Antibody recognition of the PLEKHJ1 PH domain

The site on the PH domain of human pleckstrin homology domain-containing family J member 1 (PLEKHJ1) posed a mixed chemical problem. Its strands and loops presented aromatic and aliphatic side chains close to charged ones, so an antibody Fv had to bury nonpolar surface without stranding polar groups. All structures and outcomes described here were computed from models of the interface, not measured.

Target sequence: PAEMAAELGMRGPKKGSVLKRRLVKLVVNFLFYFRTDEAEPVGALLLERCRVVREEPGTFSISFIEDPERKYHFECSSEEQCQEWMEALRRASY

Starting Fv: VH: EVQLVQSGAEVKKPGASVKVSCKASGYNFTSYGIHWVRQAPGQGLEWIGGILPLVGTPFYRRKFQGRVTMTADTSTSTVYMELSSLRSEDTAVYYCARPKPGFPSGLEYWGQGTLVTVSS VL: DVQVTQSPSSLSASVGDRVTITCRSSQSISEDAIDSSLSWYLHKPGKAPQLLIYEDSNRASGVPDRFSGSGSGTDFTLTISSLQPEDFATYYCQQNVDGISTFGQGTKVEIK

Backbone model:
């Protein structure tokens, strides 16, 4: 039972990463991501000691205090969706 | 203390199925995935797949797709791996393991292993 | 699926020697995945594998500092700076790419 779910653009922290469409689900303090054409989970972020930052209109990032170079970028379909996700992720990180 | 305790050894004939259990204790069961790894005699480690109990969705190595089923029972903190259409090549010690939180990450805690023998 | 090649397949060394084991993945992670992780394990007969290094270079809890992991991209290295008698074992790397893992073939380290 996800608290929130949406298909978002997502890009990982490693050199050369490109934006991919992922089904993203917020469950408790985990942000899970899945391939959109497959139901299988492909990763999860533990939202602990992290920062959620607005990058550009409609985009945000999550980074971690202990490893700030590990930065995940997300692209929403609207500024409204971006704001909704940022608020939810910040609340989940408490 | 984190513990993963697996069901006992199994002897099966070719074509049968085997279901191995992995009971977790000492941590919040839904906060971590469980992965399955096997080692056939004289061979290296082979990753089979895993499951995330919080969302209930498994993920498998392509080689095992169609023959393996992984399930989780949160009420008993137990994960099951069922492998069907067994062949002699499936003879191995099967391990469950829990990664560090978040993933991709390393497999930090391991069960004691379950020997599955497939013989005619 | 990512293929992972580990070398050498075996080696003999003396206590005190510096030992280096390499692990090479068959594909770049950056274009096909959100994230990846390379781990190293020690495995002795009759025991479950033991995690040594996770997320490329982080030492697992309780692992002596003579073990270190390095590398990025497709090439990774486990180094044992001064081999001890208890380090006689088989070592495996494991690459996880967006949830799907592959182990290397293993490296058997024999003590002379």
């Amino acid at each position: 039972p996800a608290e929130m779910a949406a298909e978002l653009g997502m890009r990982g922290p490693k050199k050369g990463s490109v934006l991919k469409r992922r089904l993203v689900k917020l469950v408790v303090n985990f942000l899970f991501y899945f391939r959109t054409d497959e139901a299988e989970p492909v990763g999860a972020l533990l939202l602990e000691r992290c920062r959620v930052v607005r990058e550009e209109p409609g985009t945000f990032s999550i980074s971690f205090i202990e490893d700030p170079e590990r930065k995940y970028h997300f692209e929403c379909s609207s500024e409204e969706q971006c704001q909704e996700w940022m608020e939810a992720l910040r609340r989940a990180s408490y | 203390e984190v513990q993963l305790v697996q069901s006992g050894a199994e002897v099966k004939k070719p074509g049968a199925s085997v279901k191995v259990s992995c009971k977790a204790s000492g941590y919040n069961f839904t906060s971590y995935g469980i992965h399955w790894v096997r080692q056939a005699p004289g061979q290296g480690l082979e990753w089979i797949g895993g499951i995330l109990p919080l969302v209930g969705t498994p993920f498998y190595r392509r080689k095992f797709q169609g023959r393996v089923t992984m399930t989780a029972d949160t009420s008993t903190s137990t994960v099951y791996m069922e492998l069907s259409s067994l062949r002699s090549e499936d003879t191995a010690v099967y391990y469950c393991a829990r990664p560090k939180p978040g993933f991709p990450s390393g497999l930090e805690y391991w069960g004691q292993g379950t020997l599955v023998t497939v013989s005619s | 699926d990512v293929q992972v090649t580990q070398s050498p397949s075996s080696l003999s060394a003396s206590v005190g020697d510096r030992v280096t084991i390499t692990c090479r993945s068959s594909q770049s992670i950056s274009e096909d995945a959100i994230d990846s992780s390379l781990s190293w394990y020690l495995h002795k007969p009759g025991k479950a594998p033991q995690l040594l290094i996770y997320e490329d270079s982080n030492r697992a809890s309780g692992v002596p500092d003579r073990f270190s992991g390095s590398g990025s991209g497709t090439d990774f290295t486990l180094t044992i700076s001064s081999l001890q008698p208890e380090d006689f074992a088989t070592y495996y790397c494991q690459q996880n790419v967006d949830g799907i893992s592959t182990f290397g073939q293993g490296t058997k380290v024999e003590i002379k």

Numbering ran sequentially along each chain. Binder residues are marked VH or VL, and unmarked residues belong to the target. In the starting model, CDR-H2 lay against Val27, Phe32 and Pro41, while CDR-H3 and CDR-L3 made backbone hydrogen bonds to Ala44 and Val42, respectively. CDR-L1 met the region around Lys14, Arg22 and Tyr72.

1. The first design evaluated VL serine 30 to tyrosine and was predicted to bind more tightly than the starting Fv. The serine had no persistent contact, and the tyrosine only grazed Lys14 and Lys20. The pose shifted, however: VH Leu52 gained Phe30, VH Thr57 gained Phe32 and VL Asp32 formed a salt bridge with Arg35, while VH Phe103 stopped packing against Gly43 and Ala44. The benefit therefore seemed indirect. This design became the incumbent, the best so far and the basis for further substitutions.

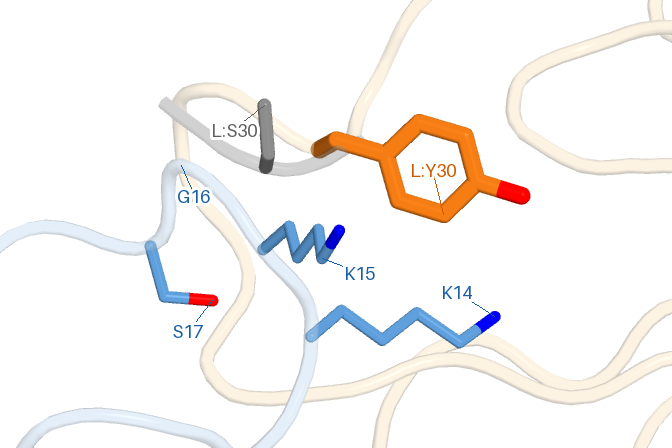
VL serine 30 to tyrosine near Lys14 and Ser17, with the old side chain gray, the new one orange and target residues blue. Here and below, any dashes link polar atoms that lie close in one sampled model; the text counts only contacts that most of the models share.

2. Combining VH serine 31 to lysine, VH lysine 100 to proline, VH proline 101 to lysine and VL aspartate 35 to isoleucine rendered the binder far less potent in prediction. No reliable pose emerged. In the incumbent, VH Ser31 had hydrogen-bonded to Glu48, and VL Asp35 had paired with Arg70 and hydrogen-bonded to Tyr72. Isoleucine could supply neither of the aspartate's polar interactions, although no single substitution could be blamed.

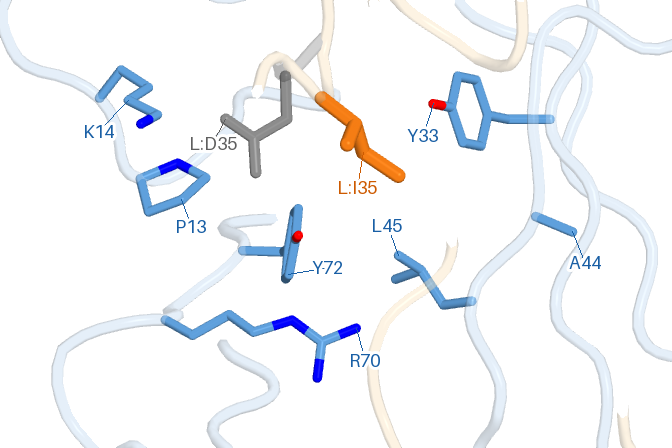
VL aspartate 35 to isoleucine, with Pro13, Lys14, Arg70 and Tyr72.

3. Relative to the incumbent, a design with VH phenylalanine 59 to valine, VL aspartate 35 to valine and VL glycine 99 to tryptophan was expected to bind worse. VH Phe59 had covered Pro41, Val42 and Gly43, whereas valine scarcely reached Pro41. VL Trp99 took over that surface and kept the backbone bond to Val42. VL Val35 still lay against Pro13 and Tyr72 but lacked the salt bridge and hydrogen bond. The new packing apparently did not repay the combined losses.

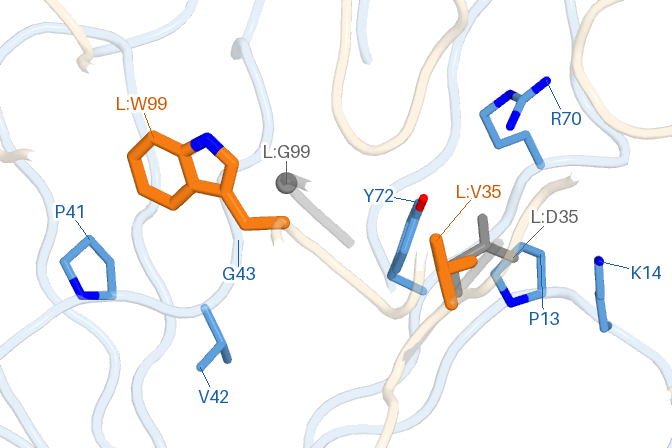
VL aspartate 35 to valine and VL glycine 99 to tryptophan, with Pro13, Pro41, Val42 and Tyr72.

4. Following VL aspartate 35 to glutamate alone, computed affinity decreased sharply. Glutamate kept the hydrogen bond and packing with Tyr72 but lost Pro13 and the Arg70 salt bridge. Since the charge was unchanged, the extra methylene probably misplaced the carboxylate, suggesting that this position was sensitive to side-chain length.

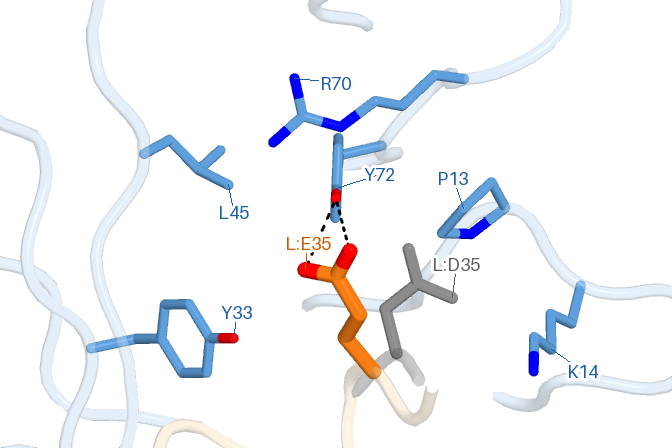
VL aspartate 35 to glutamate, with Pro13, Arg70 and Tyr72.

5. The substitutions VH serine 31 to phenylalanine, VH leucine 52 to valine and VL aspartate 35 to glutamate greatly reduced predicted affinity. In a shifted pose, VH Phe31 exchanged the Glu48 hydrogen bond for contact with Val28 and Phe30, and the shorter VH Val52 held Phe32 but lost Phe30. VL Glu35 added a hydrogen bond to Tyr33 yet again missed Pro13 and Arg70. Given its effect alone, the glutamate plausibly explained much of the decline.

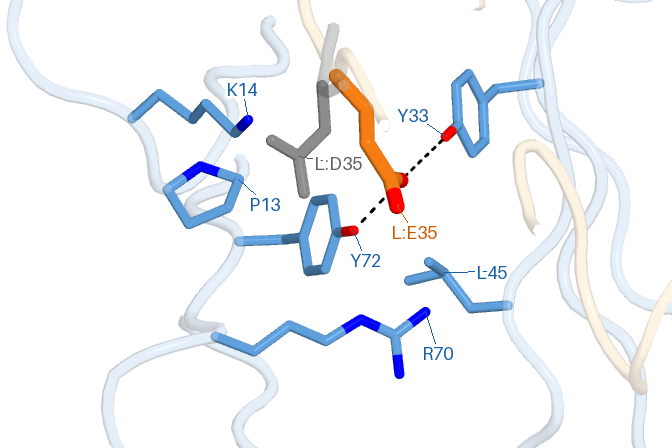
VL aspartate 35 to glutamate, with Tyr33, Arg70 and Tyr72.

6. The binder was changed by VH proline 104 to leucine, and modelled binding was impaired. Proline had brushed Ala44, while leucine found no lasting partner. Giving up the ring may have loosened CDR-H3 without burying any nonpolar surface in return.

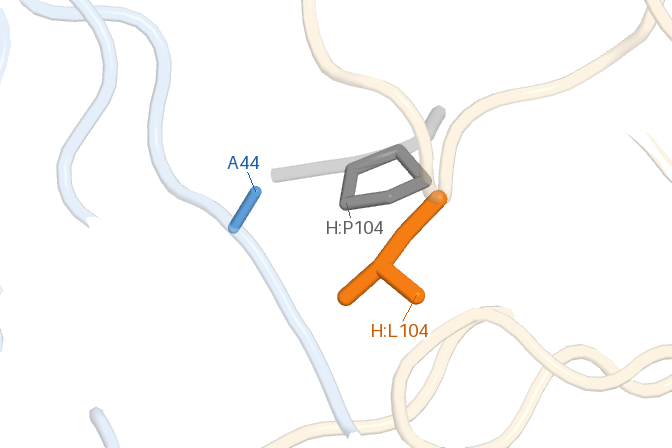
VH proline 104 to leucine beside Ala44.

7. VH leucine 52 to isoleucine, VH phenylalanine 103 to tyrosine and VL glycine 99 to serine were evaluated together and gave a tighter predicted binder. VH Ile52 retained Phe30 and Phe32, and VL Ser99 retained the backbone bond to Val42. Where VH Phe103 had only skimmed Tyr33, Leu45 and Tyr72, the tyrosine hydrogen-bonded to Asp67 and rested against Arg70. VH Gly102 gained a backbone bond to Arg70, and VL Asp35 switched its salt bridge from Arg70 to Lys14. A ring bearing a hydroxyl plausibly suited this charged loop, though its contribution was not isolated. All three substitutions passed into the new incumbent.

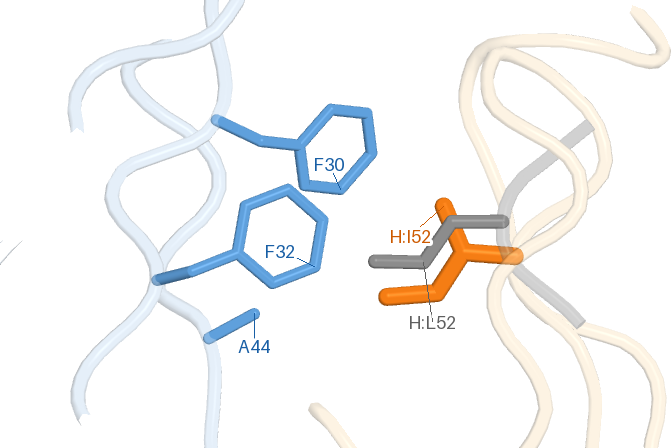
VH leucine 52 to isoleucine, with Phe30, Phe32 and Ala44.

8. VL isoleucine 34 to methionine was predicted to render the binder less potent. Isoleucine had nestled among Met10, Lys20, Arg22, Tyr33 and Tyr72. Methionine kept all but Tyr72, and elsewhere VH Tyr103 lost its bond to Asp67. A compact, branched side chain probably fitted this site better than a flexible, linear one.

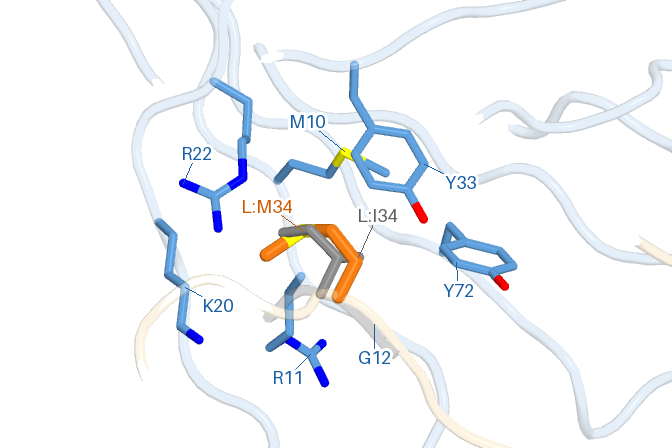
VL isoleucine 34 to methionine, with Met10, Lys20, Arg22, Tyr33 and Tyr72.

9. Relative to the incumbent, a design carrying VH serine 31 to threonine, VH threonine 57 to asparagine and VL tyrosine 30 to serine was expected to bind worse. Local changes were small: VH Thr31, like serine, made only glancing contact, VH Asn57 kept Phe32 and Pro41, and VL Ser30 gave up a faint touch on Lys20. Farther away, VH Gly102 and VH Tyr103 lost their hold on Arg70 and Asp67, which may have mattered more.

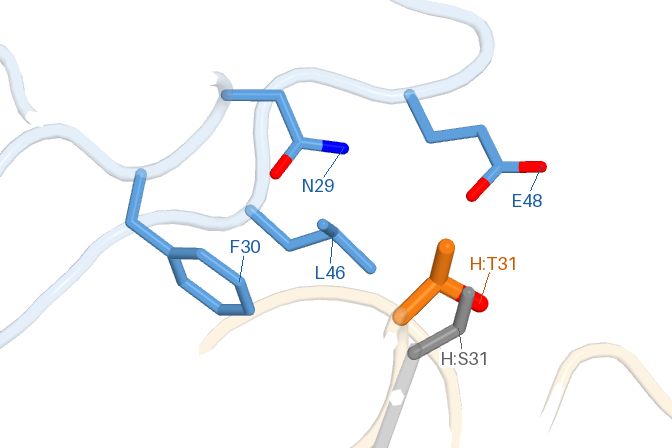
VH serine 31 to threonine, with Asn29, Phe30 and Leu46.

10. Following VH glycine 102 to threonine, VL tyrosine 30 to serine, VL leucine 38 to phenylalanine and VL valine 97 to isoleucine, computed affinity decreased. VH Thr102 traded the Arg70 bond for packing against Leu45 and a hydrogen bond to the Leu46 backbone. None of the new VL side chains engaged the target steadily. The pose moved, adding some contacts but separating VH Ile52 from Phe30, VH Leu54 from Val28 and VH Phe59 from Val42. The CDR-H2 losses may have outweighed the gains.

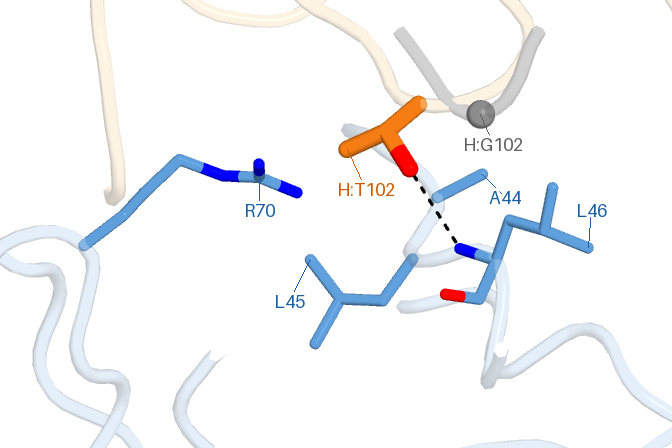
VH glycine 102 to threonine, with Leu45, Leu46 and Arg70, the old binder superimposed on the new pose.

11. The substitutions VH glycine 102 to asparagine, VL isoleucine 29 to leucine, VL aspartate 32 to alanine and VL aspartate 98 to asparagine strongly reduced predicted affinity. VH Asn102 kept the Arg70 bond and added Leu45, Leu46 and Phe64, while VL position 29 stayed out of contact. However, VL Ala32 lost the Arg35 salt bridge and the backbone bond to Arg22, and VL Asn98 left its hydrogen-bonding partner Tyr33 for Val42. Removing acids near this basic surface probably cost more than the added packing returned.

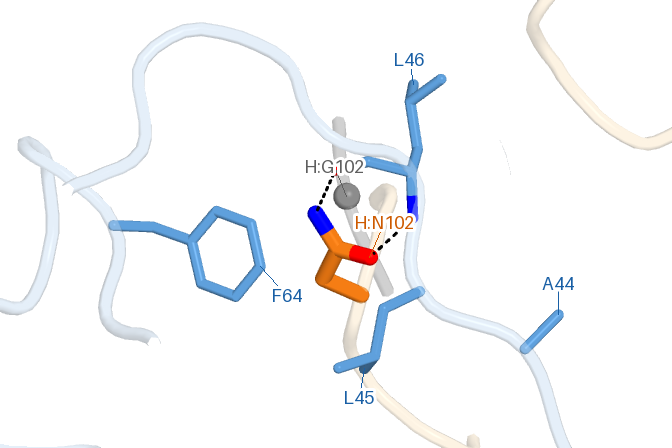
VH glycine 102 to asparagine, with Leu45, Leu46 and Phe64, the old binder superimposed on the new pose.

12. The binder was changed by VL tyrosine 30 to threonine, VL alanine 33 to glutamine and VL aspartate 35 to valine, and severe impairment was predicted. The complex could not be modelled with confidence. VL Tyr30 and VL Ala33 had made only marginal contacts, whereas VL Asp35 had bonded to Lys14 and Tyr72. Loss of its carboxylate was a plausible but unproven cause.

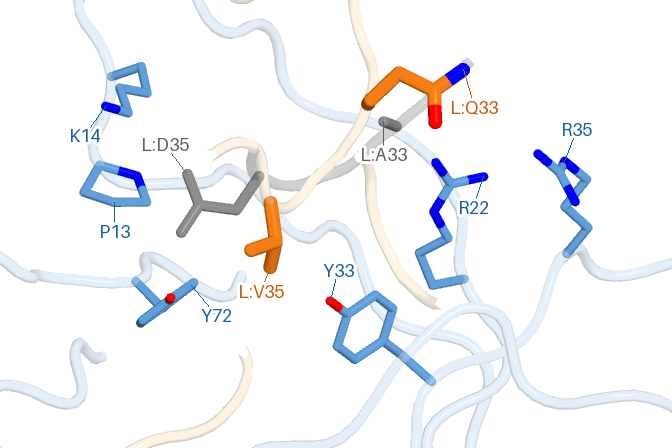
VL aspartate 35 to valine and VL alanine 33 to glutamine, with Lys14, Arg22 and Tyr72.

13. VH isoleucine 52 to tryptophan, VL glutamate 31 to alanine, VL aspartate 32 to arginine and VL glutamate 55 to arginine were evaluated together and gave a far looser predicted binder. VL Ala31 made a backbone bond to Lys20, but VL Arg32 put a positive charge beside its former salt-bridge partner Arg35, and VL Arg55 put another beside Arg70. VH Trp52 kept Phe32 and exchanged Phe30 for Ala44, and in the altered pose VH Leu54 left Val28 and Phe30. Repulsion and bulk could both have contributed.

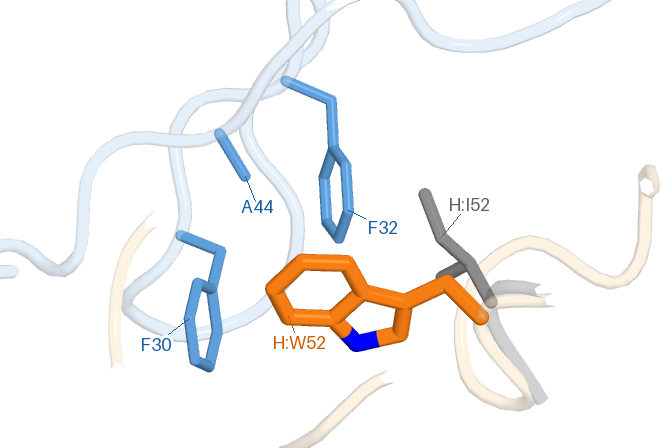
VH isoleucine 52 to tryptophan, with Phe30, Phe32 and Ala44, the old binder superimposed on the new pose.

14. Combining VH glutamate 108 to alanine, VL tyrosine 30 to serine, VL valine 97 to isoleucine and VL serine 99 to glycine rendered the modelled binder much less potent. VH position 108 and VL position 97 had no stable contact before or after, VL Gly99 preserved the Val42 backbone bond, and VL Ser30 lost only a slight contact with Lys20. Two previously retained substitutions were reversed, but the contacts did not explain so large a decline.

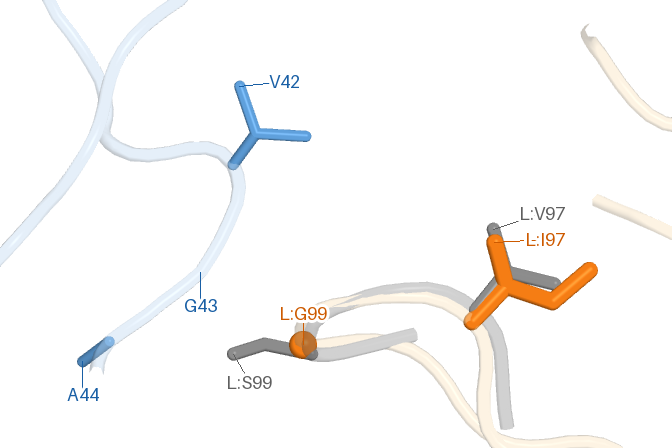
VL serine 99 to glycine and VL valine 97 to isoleucine, with Val42, Gly43 and Ala44.

15. Relative to the incumbent, a design with VH lysine 100 to proline, VH proline 104 to leucine, VL isoleucine 29 to leucine and VL isoleucine 100 to tyrosine was expected to bind better. VH Pro104 had merely grazed Arg70, whereas leucine now covered the nonpolar patch of Phe30, Ala44, Leu45 and Leu46. VL Tyr100, replacing a residue with no lasting contact, hydrogen-bonded to the Pro41 backbone and lay against Val42. VH position 100 and VL position 29 remained out of contact. Since VH Leu104 had been unfavorable alone in design 6, its fit evidently depended on other substitutions, perhaps through VH Pro100 shaping the loop. All four were retained.

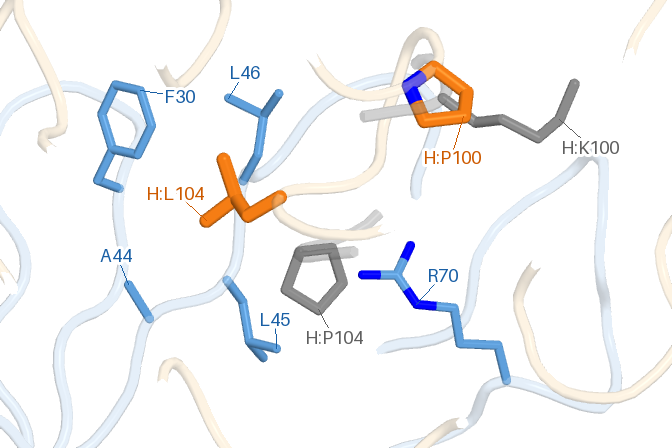
VH proline 104 to leucine and VH lysine 100 to proline, with Phe30, Ala44, Leu45 and Leu46.

Design 15, which also carried the substitutions of designs 1 and 7, was the best overall. Its interface was modelled with confidence, and its predicted binding was far better than that of the starting Fv.

Final Fv: VH: EVQLVQSGAEVKKPGASVKVSCKASGYNFTSYGIHWVRQAPGQGLEWIGGIIPLVGTPFYRRKFQGRVTMTADTSTSTVYMELSSLRSEDTAVYYCARPPPGYLSGLEYWGQGTLVTVSS VL: DVQVTQSPSSLSASVGDRVTITCRSSQSLYEDAIDSSLSWYLHKPGKAPQLLIYEDSNRASGVPDRFSGSGSGTDFTLTISSLQPEDFATYYCQQNVDSYSTFGQGTKVEIK

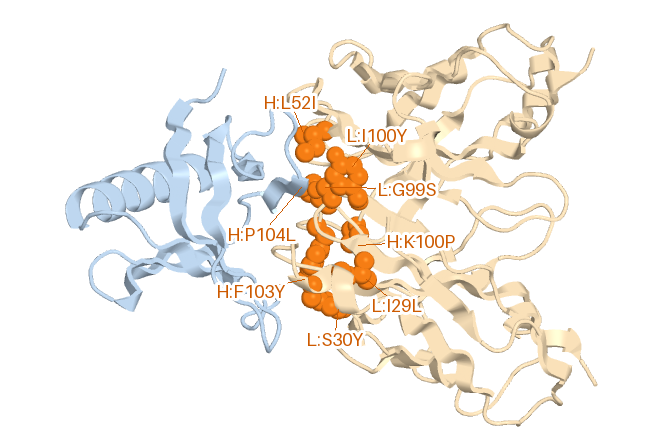
The final complex, with the target pale blue, the binder pale orange and side chains that differ from the start as orange spheres.

The predictions favored a binder that met the target's basic residues with well-placed acids: VL Asp32 for Arg22 and Arg35, VL Asp56 for Lys14, and the short VL Asp35 for Lys14 and Tyr72, with branched VL Ile34 alongside. The nonpolar strand surface was best covered by VH Ile52, VH Leu54, VH Val55 and aromatic VH Phe59, joined by VH Leu104 where its context allowed. The preferred combinations also placed tyrosines able to pack and hydrogen-bond at VH 103 and VL 100, kept the backbone bond from VL 99 to Val42, and retained VL Tyr30 despite its slight contact. The predictions disfavored lengthening VL Asp35 or exchanging VL Ile34 for methionine, as well as combinations that removed CDR-L1 acids, set arginines near Arg35 and Arg70, or drew CDR-H2 away from Phe30.